The target is acylphosphatase, a small enzyme that hydrolyses acyl phosphates. The site spans several of its β-strands, a neighbouring helix and the surrounding loops, and the binder is an antibody Fv.

Target sequence: MYRQKAVVSGHVQGVGFRYATREKARELRLGGYARNLEDGRVDVLAEGDRSAVQALIAWLDKGPPHARVAHVEVAAMEQAETSIHNEFTTG

Starting design: VH: EVQLQQSGPELVKPGASVKVSCKASGYTLTNYNIYWVKQSHGKSLEWIGYINTLTDITSYNQKFKGKATLTVDKSSSTAFMHLNSLTSEDSAVYYCARYDVLKPPYTAYWGQGTSVTVSS VL: DIVLTQSPASLAVSLGQRATISCKASQSVTWGKEVGLNWYQQKPGQPPKLLIYAASKLASAIPARFSGSGSGTDFTLNIHPVQEEDAATYYCQQRYTKVWTFGGGTKLEIK

Computed backbone of the complex, before any changes:
Amino acid sequence: MYRQKAVVSGHVQGVGFRYATREKARELRLGGYARNLEDGRVDVLAEGDRSAVQALIAWLDKGPPHARVAHVEVAAMEQAETSIHNEFTTG
Amino acid sequence: EVQLQQSGPELVKPGASVKVSCKASGYTLTNYNIYWVKQSHGKSLEWIGYINTLTDITSYNQKFKGKATLTVDKSSSTAFMHLNSLTSEDSAVYYCARYDVLKPPYTAYWGQGTSVTVSS
Amino acid sequence: DIVLTQSPASLAVSLGQRATISCKASQSVTWGKEVGLNWYQQKPGQPPKLLIYAASKLASAIPARFSGSGSGTDFTLNIHPVQEEDAATYYCQQRYTKVWTFGGGTKLEIK
């Protein structure tokens, strides 16, 4: 089980970004979430096979056609966070 | 403590190449992007690009495509910027940086800078 | 690229007074709630230090005498009250696009 968070900046809210991320995560058999942040960014947690998590993070740099991703910032996972996400959600 | 330690000053001839290193300590390199910035003497900052240290994906300022190449050696926890075909316009201080932006308040950590001087 | 124009290029301010620095962007750096505008302080021989992010939010360990405001294309950094250690060059930076750009800088001197 590999876990990684990423924070996505750009024109990424209100453009189907979270839905597209969920669909990509399902293709990769990943759990986790994509959540809108109040500052306009999207917070992504991906859990699963290491290579699949890395593939999702790499895909975030482009995102879906109507999003304009400015950058993807990877972020440290705290070990105390023990939730297992059996599915990938949008909220 | 989080530190980015850069390699020492470089004095090089036109047409040569240089490889600037940025060694990360006090944290896991693959948890944060590494950004690279140029500052010519007495001038403003120019963004060169960044590397996603988890995926090795790079993003470059168009001005620096073909000039700079960003890489990471995960085993040594070191990021590198390779500059090729040097000219006097490449003379500058070069910085590496990482940002901590998961939780407010945000912060940034910068290397001490590497002076590159290109002279004939 | 988004061009950031800072004004003034330099200013001298007495201890305890207010310094006001402007940054104007060639196009909007705001998308909905996200504001892609940062401020940095740089002293001679040192790397830049993040002061303000998202136009108005203080970075870690930055004193409250620094404040930022603005949206769209017009942004302001205020320093009040100005102290001796504030003598530095200040830069705005946009992170709205994949190609980040910086303003030309504003040198603050203490009278």

All structures and binding effects here, however believable, are computed and have not been measured. Antibody residues carry H: or L: for the heavy or light chain and are numbered sequentially along each, while target residues have no prefix. Each round starts from the best design so far.

Round 1 makes H:L102I/L:Y96F, and predicted binding holds level. In CDR-H3, isoleucine keeps leucine's contact with A75 but trades K5 for V7. In CDR-L3, phenylalanine rests against H11, whereas tyrosine only grazes A70. The pair is not kept.

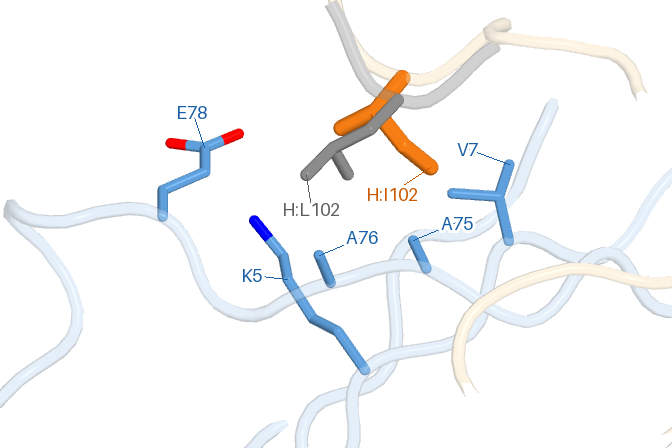
H:L102I near K5, V7 and A75, with the old side chain gray, the new one orange and target residues blue. Here and below, any dashes link polar atoms that lie close in one sampled model; only those that persist from model to model count as bonds in the text.

Round 2, H:Y35N/L:R95H, brings neither a predicted gain nor a loss. The shorter asparagine in CDR-H1 gives up tyrosine's hydrogen bond and packing with E73, while the backbones of L:H95 and L:T97 form hydrogen bonds to H71. These effects may cancel, and the starting design stays.

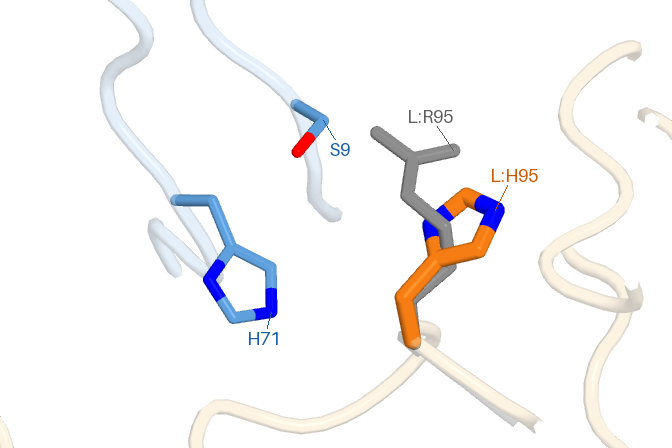
L:R95H with target residues S9 and H71.

In round 3, L:Y96L/L:K98M gives a predicted loss. Lysine in CDR-L3 lies against A70 and hydrogen-bonds to the V69 backbone, but methionine, lacking the amino group, only brushes them. L:96 makes little contact either way, so losing the lysine is a plausible, though unisolated, cause.

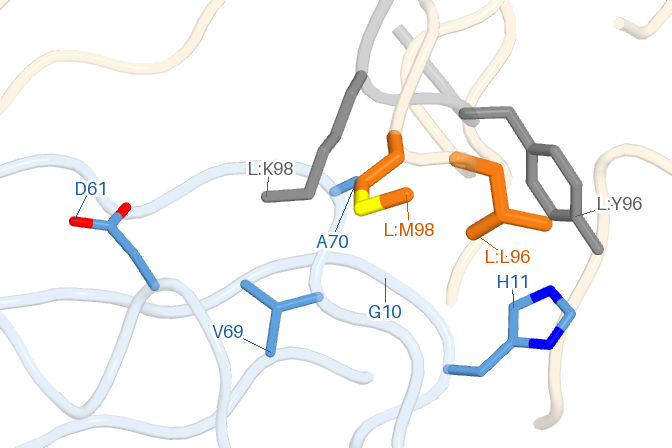
L:Y96L/L:K98M near G10, H11, V69 and A70.

Round 4 tries H:Y50L/L:Y96T and leaves the prediction about where it was. Leucine in CDR-H2 loses the aromatic ring's contact with H71, and threonine, like tyrosine, merely skims A70. That ring contact seems dispensable here, but neither change is adopted.

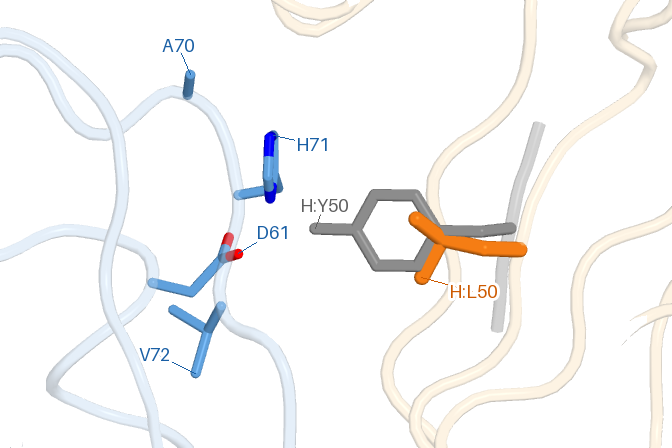
H:Y50L near A70, H71 and V72.

H:V101M, in round 5, is predicted to be neutral. Both residues lie against E73 and hydrogen-bond to R41 through the CDR-H3 backbone. Such a bond needs no particular side chain, which may explain the tolerance. Valine stays.

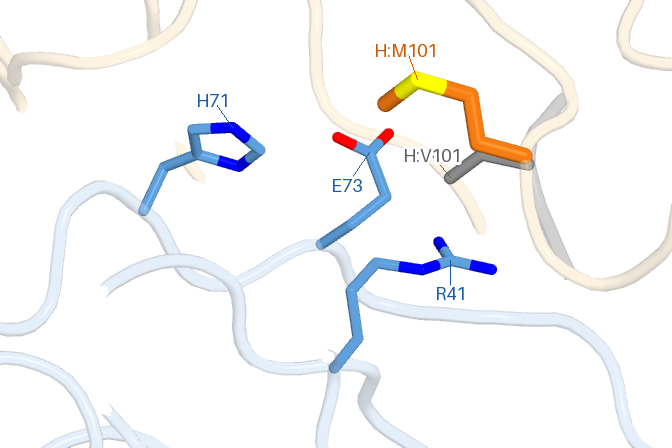
H:V101M with R41, H71 and E73.

Round 6 introduces H:N33F, at a predicted loss. Asparagine in CDR-H1 hydrogen-bonds to the V72 backbone and touches E73. Phenylalanine meets V72 and V74 but cannot make that bond, and H:Y35 and H:T55 lose packing with E73 and I57, respectively. The strand's backbone apparently prefers a small polar partner.

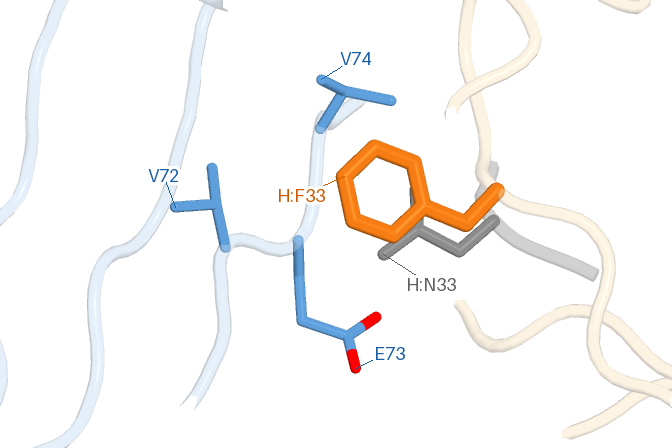
H:N33F beside V72, E73 and V74.

With H:N31D/H:Y50E, round 7 shows no clear predicted difference. H:D31 keeps the A76 contact and adds a backbone bond to A75, while H:E50 replaces packing against H71 with a hydrogen bond. Contacts with R41 and S9 diminish elsewhere, perhaps offsetting this, and the pair is set aside.

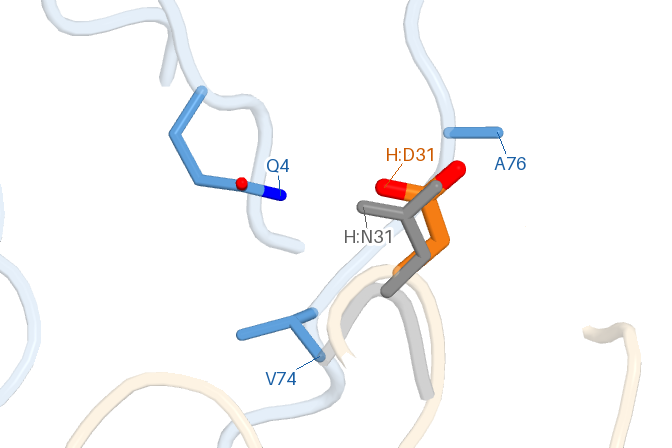
H:N31D near Q4, V74 and A76.

Round 8 tests H:L54V/L:V35P and yields a predicted gain. In CDR-H2, valine retains Q4 and V74 on the strands but gives up leucine's reach to Q54 and I57 on the helix. L:35 has no lasting target contact before or after, though neighbouring L:E34 shifts from S9 and G10 to lean on D39. Valine may fit more easily, or proline may stiffen CDR-L1, but their effects cannot be separated. Both are carried forward.

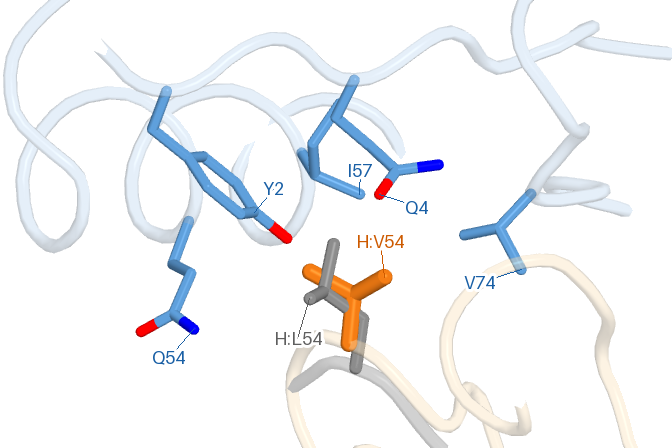
H:L54V among Q4, Q54, I57 and V74.

H:I57V/H:K103S follows in round 9, and the result is a predicted loss. Valine in CDR-H2 still touches A58, but serine in CDR-H3 loses lysine's packing and salt bridge with E78. The missing charge pair is the more visible explanation, although either change could contribute.

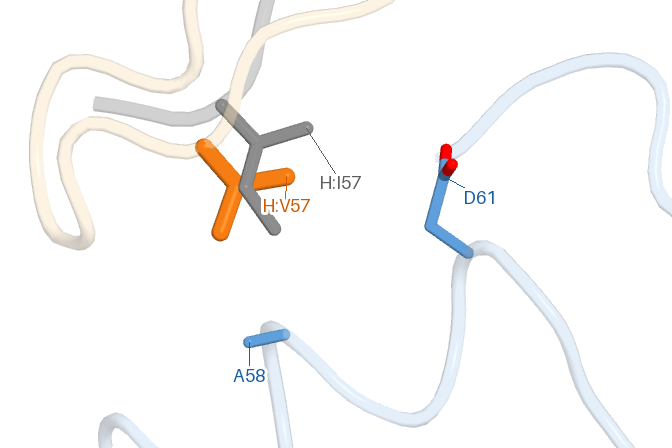
H:I57V beside A58 and D61.

In round 10, H:T53F/H:Y106F produces a predicted loss. Without tyrosine's hydroxyl, H:F106 rests on R41 but no longer hydrogen-bonds to it or to D39. H:F53 loses threonine's faint contact with V74. A new salt bridge from L:K98 to D61 apparently fails to compensate.

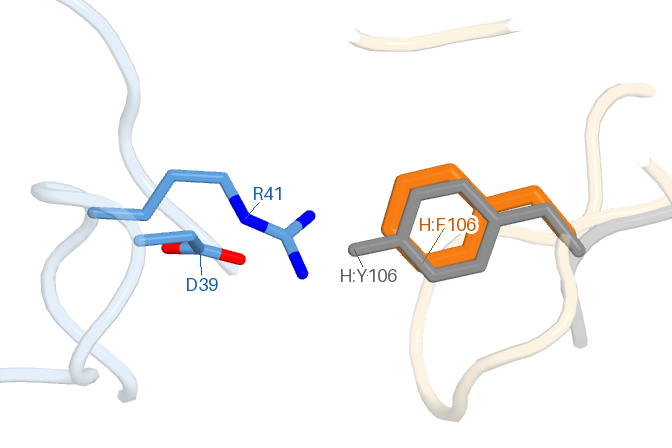
H:Y106F with D39 and R41.

Round 11 makes H:P104K/L:T97S, for a predicted gain. Where threonine only grazes A70 and H71, serine's backbone hydrogen-bonds to H71. Neither residue at H:104 holds a target contact, so any effect there is probably indirect, perhaps through loop shape or charge. Both changes join the best design so far.

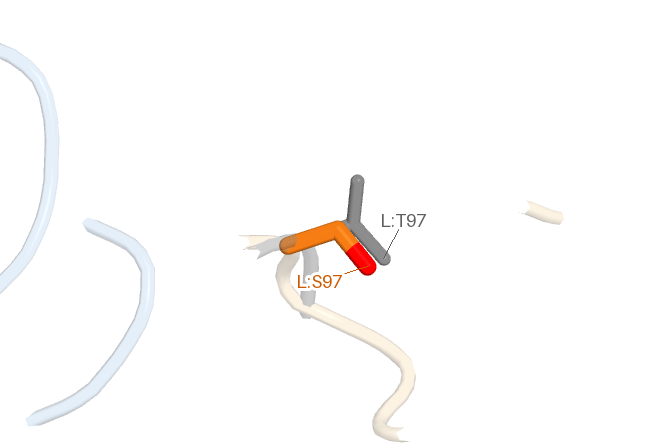
L:T97S, with no target residue close enough to draw.

H:V101W, in round 12, leaves predicted binding essentially unchanged. Tryptophan preserves the backbone bond to R41 and the E73 contact, as methionine does, though L:R95 now sits near the similarly charged R41. The extra bulk seems to add nothing and is not retained.

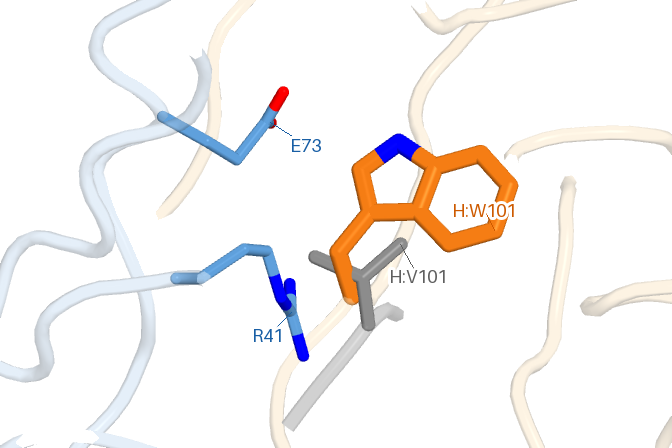
H:V101W beside R41 and E73.

Round 13 pairs H:I57R/H:V101D and incurs a predicted loss. Arginine keeps the A58 contact and adds a salt bridge to D61, while aspartate adds one to R41. However, aspartate also puts a negative charge beside E73, where valine offers nonpolar contact. Repulsion and the cost of stripping water from charged groups may outweigh both bridges.

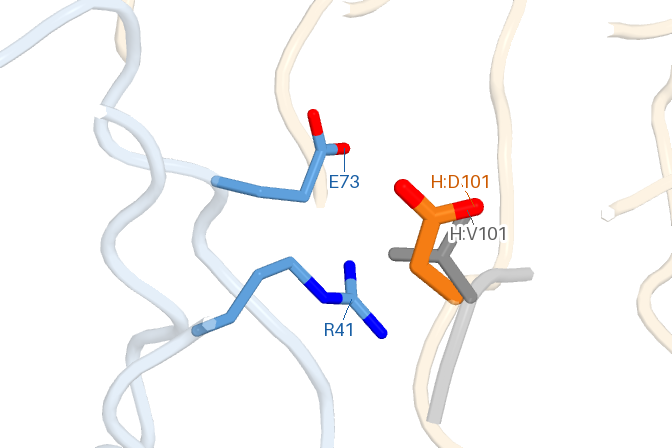
H:V101D with R41 and E73.

For H:V54M/H:V101W in round 14, the predicted loss is large. Methionine reaches Q54 and I57 but leaves V74, and the backbone bonds from H:101 to R41 and from L:S97 to H71 disappear. Since H:V101W alone is neutral in this same design, the cause is probably methionine or the combination.

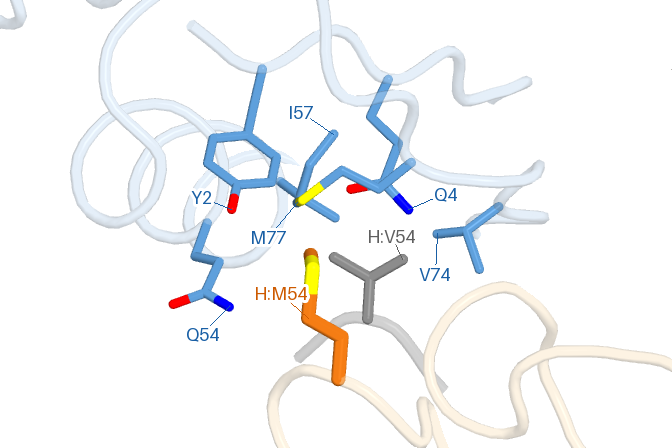
H:V54M among Q4, Q54, I57 and V74.

Round 15, H:N52Q/L:R95Y, ends in a predicted loss. Both amides at H:52 make only glancing contacts, but tyrosine removes the salt bridge that L:R95 now forms with E73, and H:T55 loses A58. That bridge is absent going into round 2, which may be why replacing the arginine is tolerated there.

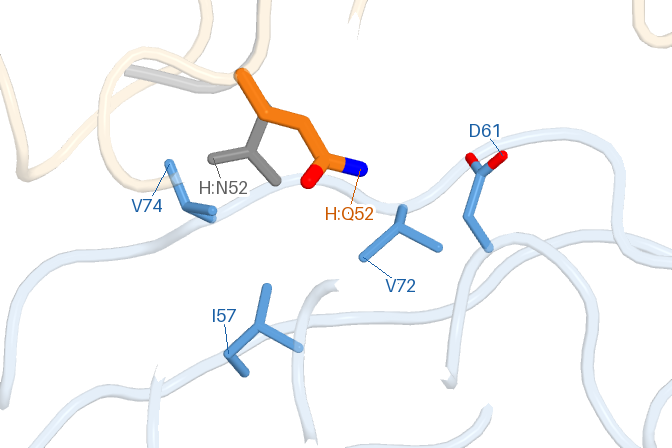
H:N52Q near I57, D61, V72 and V74.

In round 16, L:T30S registers a predicted gain. Neither threonine nor serine at this CDR-L1 position steadily touches the target, so local contacts do not explain it. New hydrogen bonds appear elsewhere, from H:Y50 to H71 and from H:N33 and L:K98 to the backbones of V74 and A70, respectively. The change is kept.

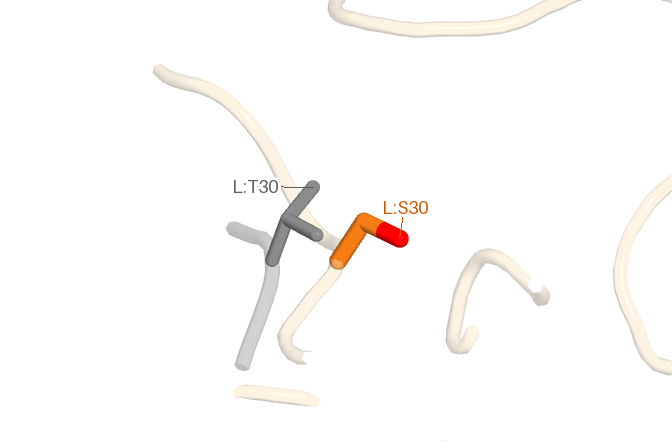
L:T30S, with no target residue within drawing range.

Round 17 tries H:N31Q/H:L102V, a predicted tie. H:Q31 adds backbone bonds to Q4 and A75, while the smaller H:V102 keeps K5 and A75 but loses V7 and D43. H:V101 also loses its bond to R41. The exchange looks even and is not adopted.

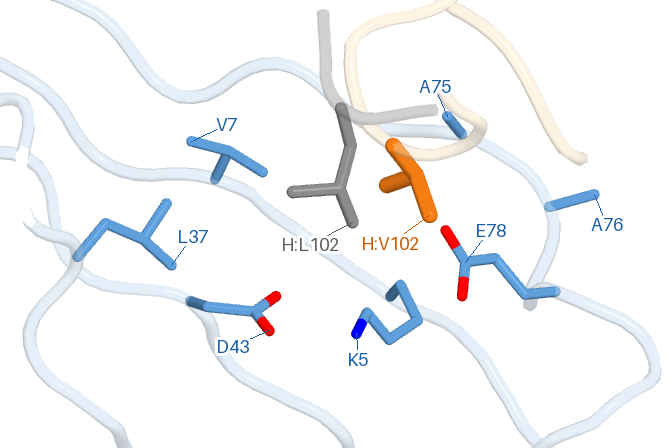
H:L102V near K5, V7, D43 and A75.

H:V54F/H:I57V, in round 18, brings a large predicted loss. Phenylalanine spreads over Y2, Q4, V53, Q54 and I57 but, like methionine, leaves V74. H:V57 scarcely reaches A58 and D61, where isoleucine packs, and the bonds from H:N33 to V74 and H:Y50 to H71 vanish. Bulk at H:54 may displace the antibody from the strand, though the two changes are not separated.

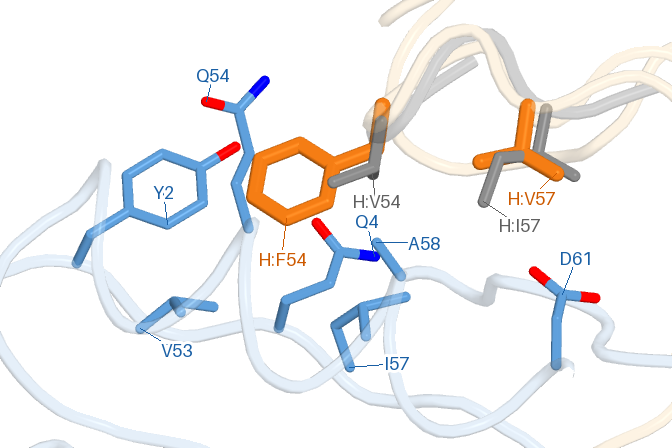
H:V54F/H:I57V with Y2, Q4, Q54, I57, A58 and D61.

The best design overall comes from round 16. It carries H:L54V/H:P104K/L:T30S/L:V35P/L:T97S and shows a large predicted gain over the start, with a confidently modelled interface.

Final design: VH: EVQLQQSGPELVKPGASVKVSCKASGYTLTNYNIYWVKQSHGKSLEWIGYINTVTDITSYNQKFKGKATLTVDKSSSTAFMHLNSLTSEDSAVYYCARYDVLKKPYTAYWGQGTSVTVSS VL: DIVLTQSPASLAVSLGQRATISCKASQSVSWGKEPGLNWYQQKPGQPPKLLIYAASKLASAIPARFSGSGSGTDFTLNIHPVQEEDAATYYCQQRYSKVWTFGGGTKLEIK

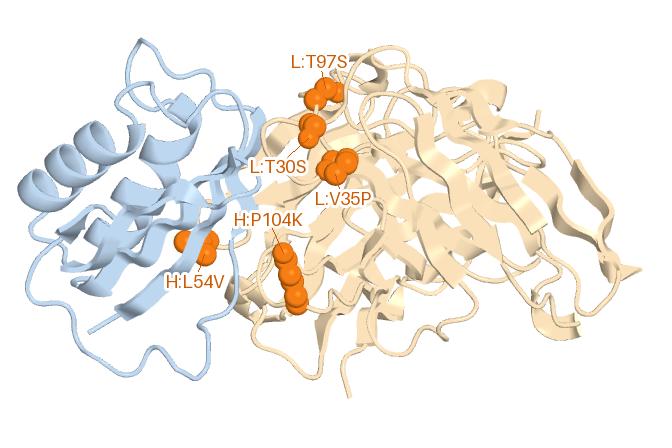
The whole final complex, with the target pale blue, the binder pale orange and side chains that differ from the start as orange spheres.

Against this target, the predictions favor a binder that lines the A70–V74 strand with hydrogen bonds. These come from a small amide at H:33, tyrosines at H:35 and H:50, lysine at L:98, tryptophan at L:100 and the backbone of L:S97, although either tyrosine can be replaced in a paired change to the starting design without clear cost. They also favor arginine at L:95 facing E73 and a tyrosine hydroxyl at H:106 facing R41, both inferred from paired changes.

For packing, the predictions favor compact valine at H:54 against V74, isoleucine at H:57 on the helix, an uncharged residue at H:101 and an aliphatic one at H:102. Away from direct contact, they prefer serine to threonine at L:30. They argue against bulk at H:54, an aromatic ring at H:33, negative charge at H:101 beside E73, and extra contacts gained at the expense of the strand's hydrogen bonds.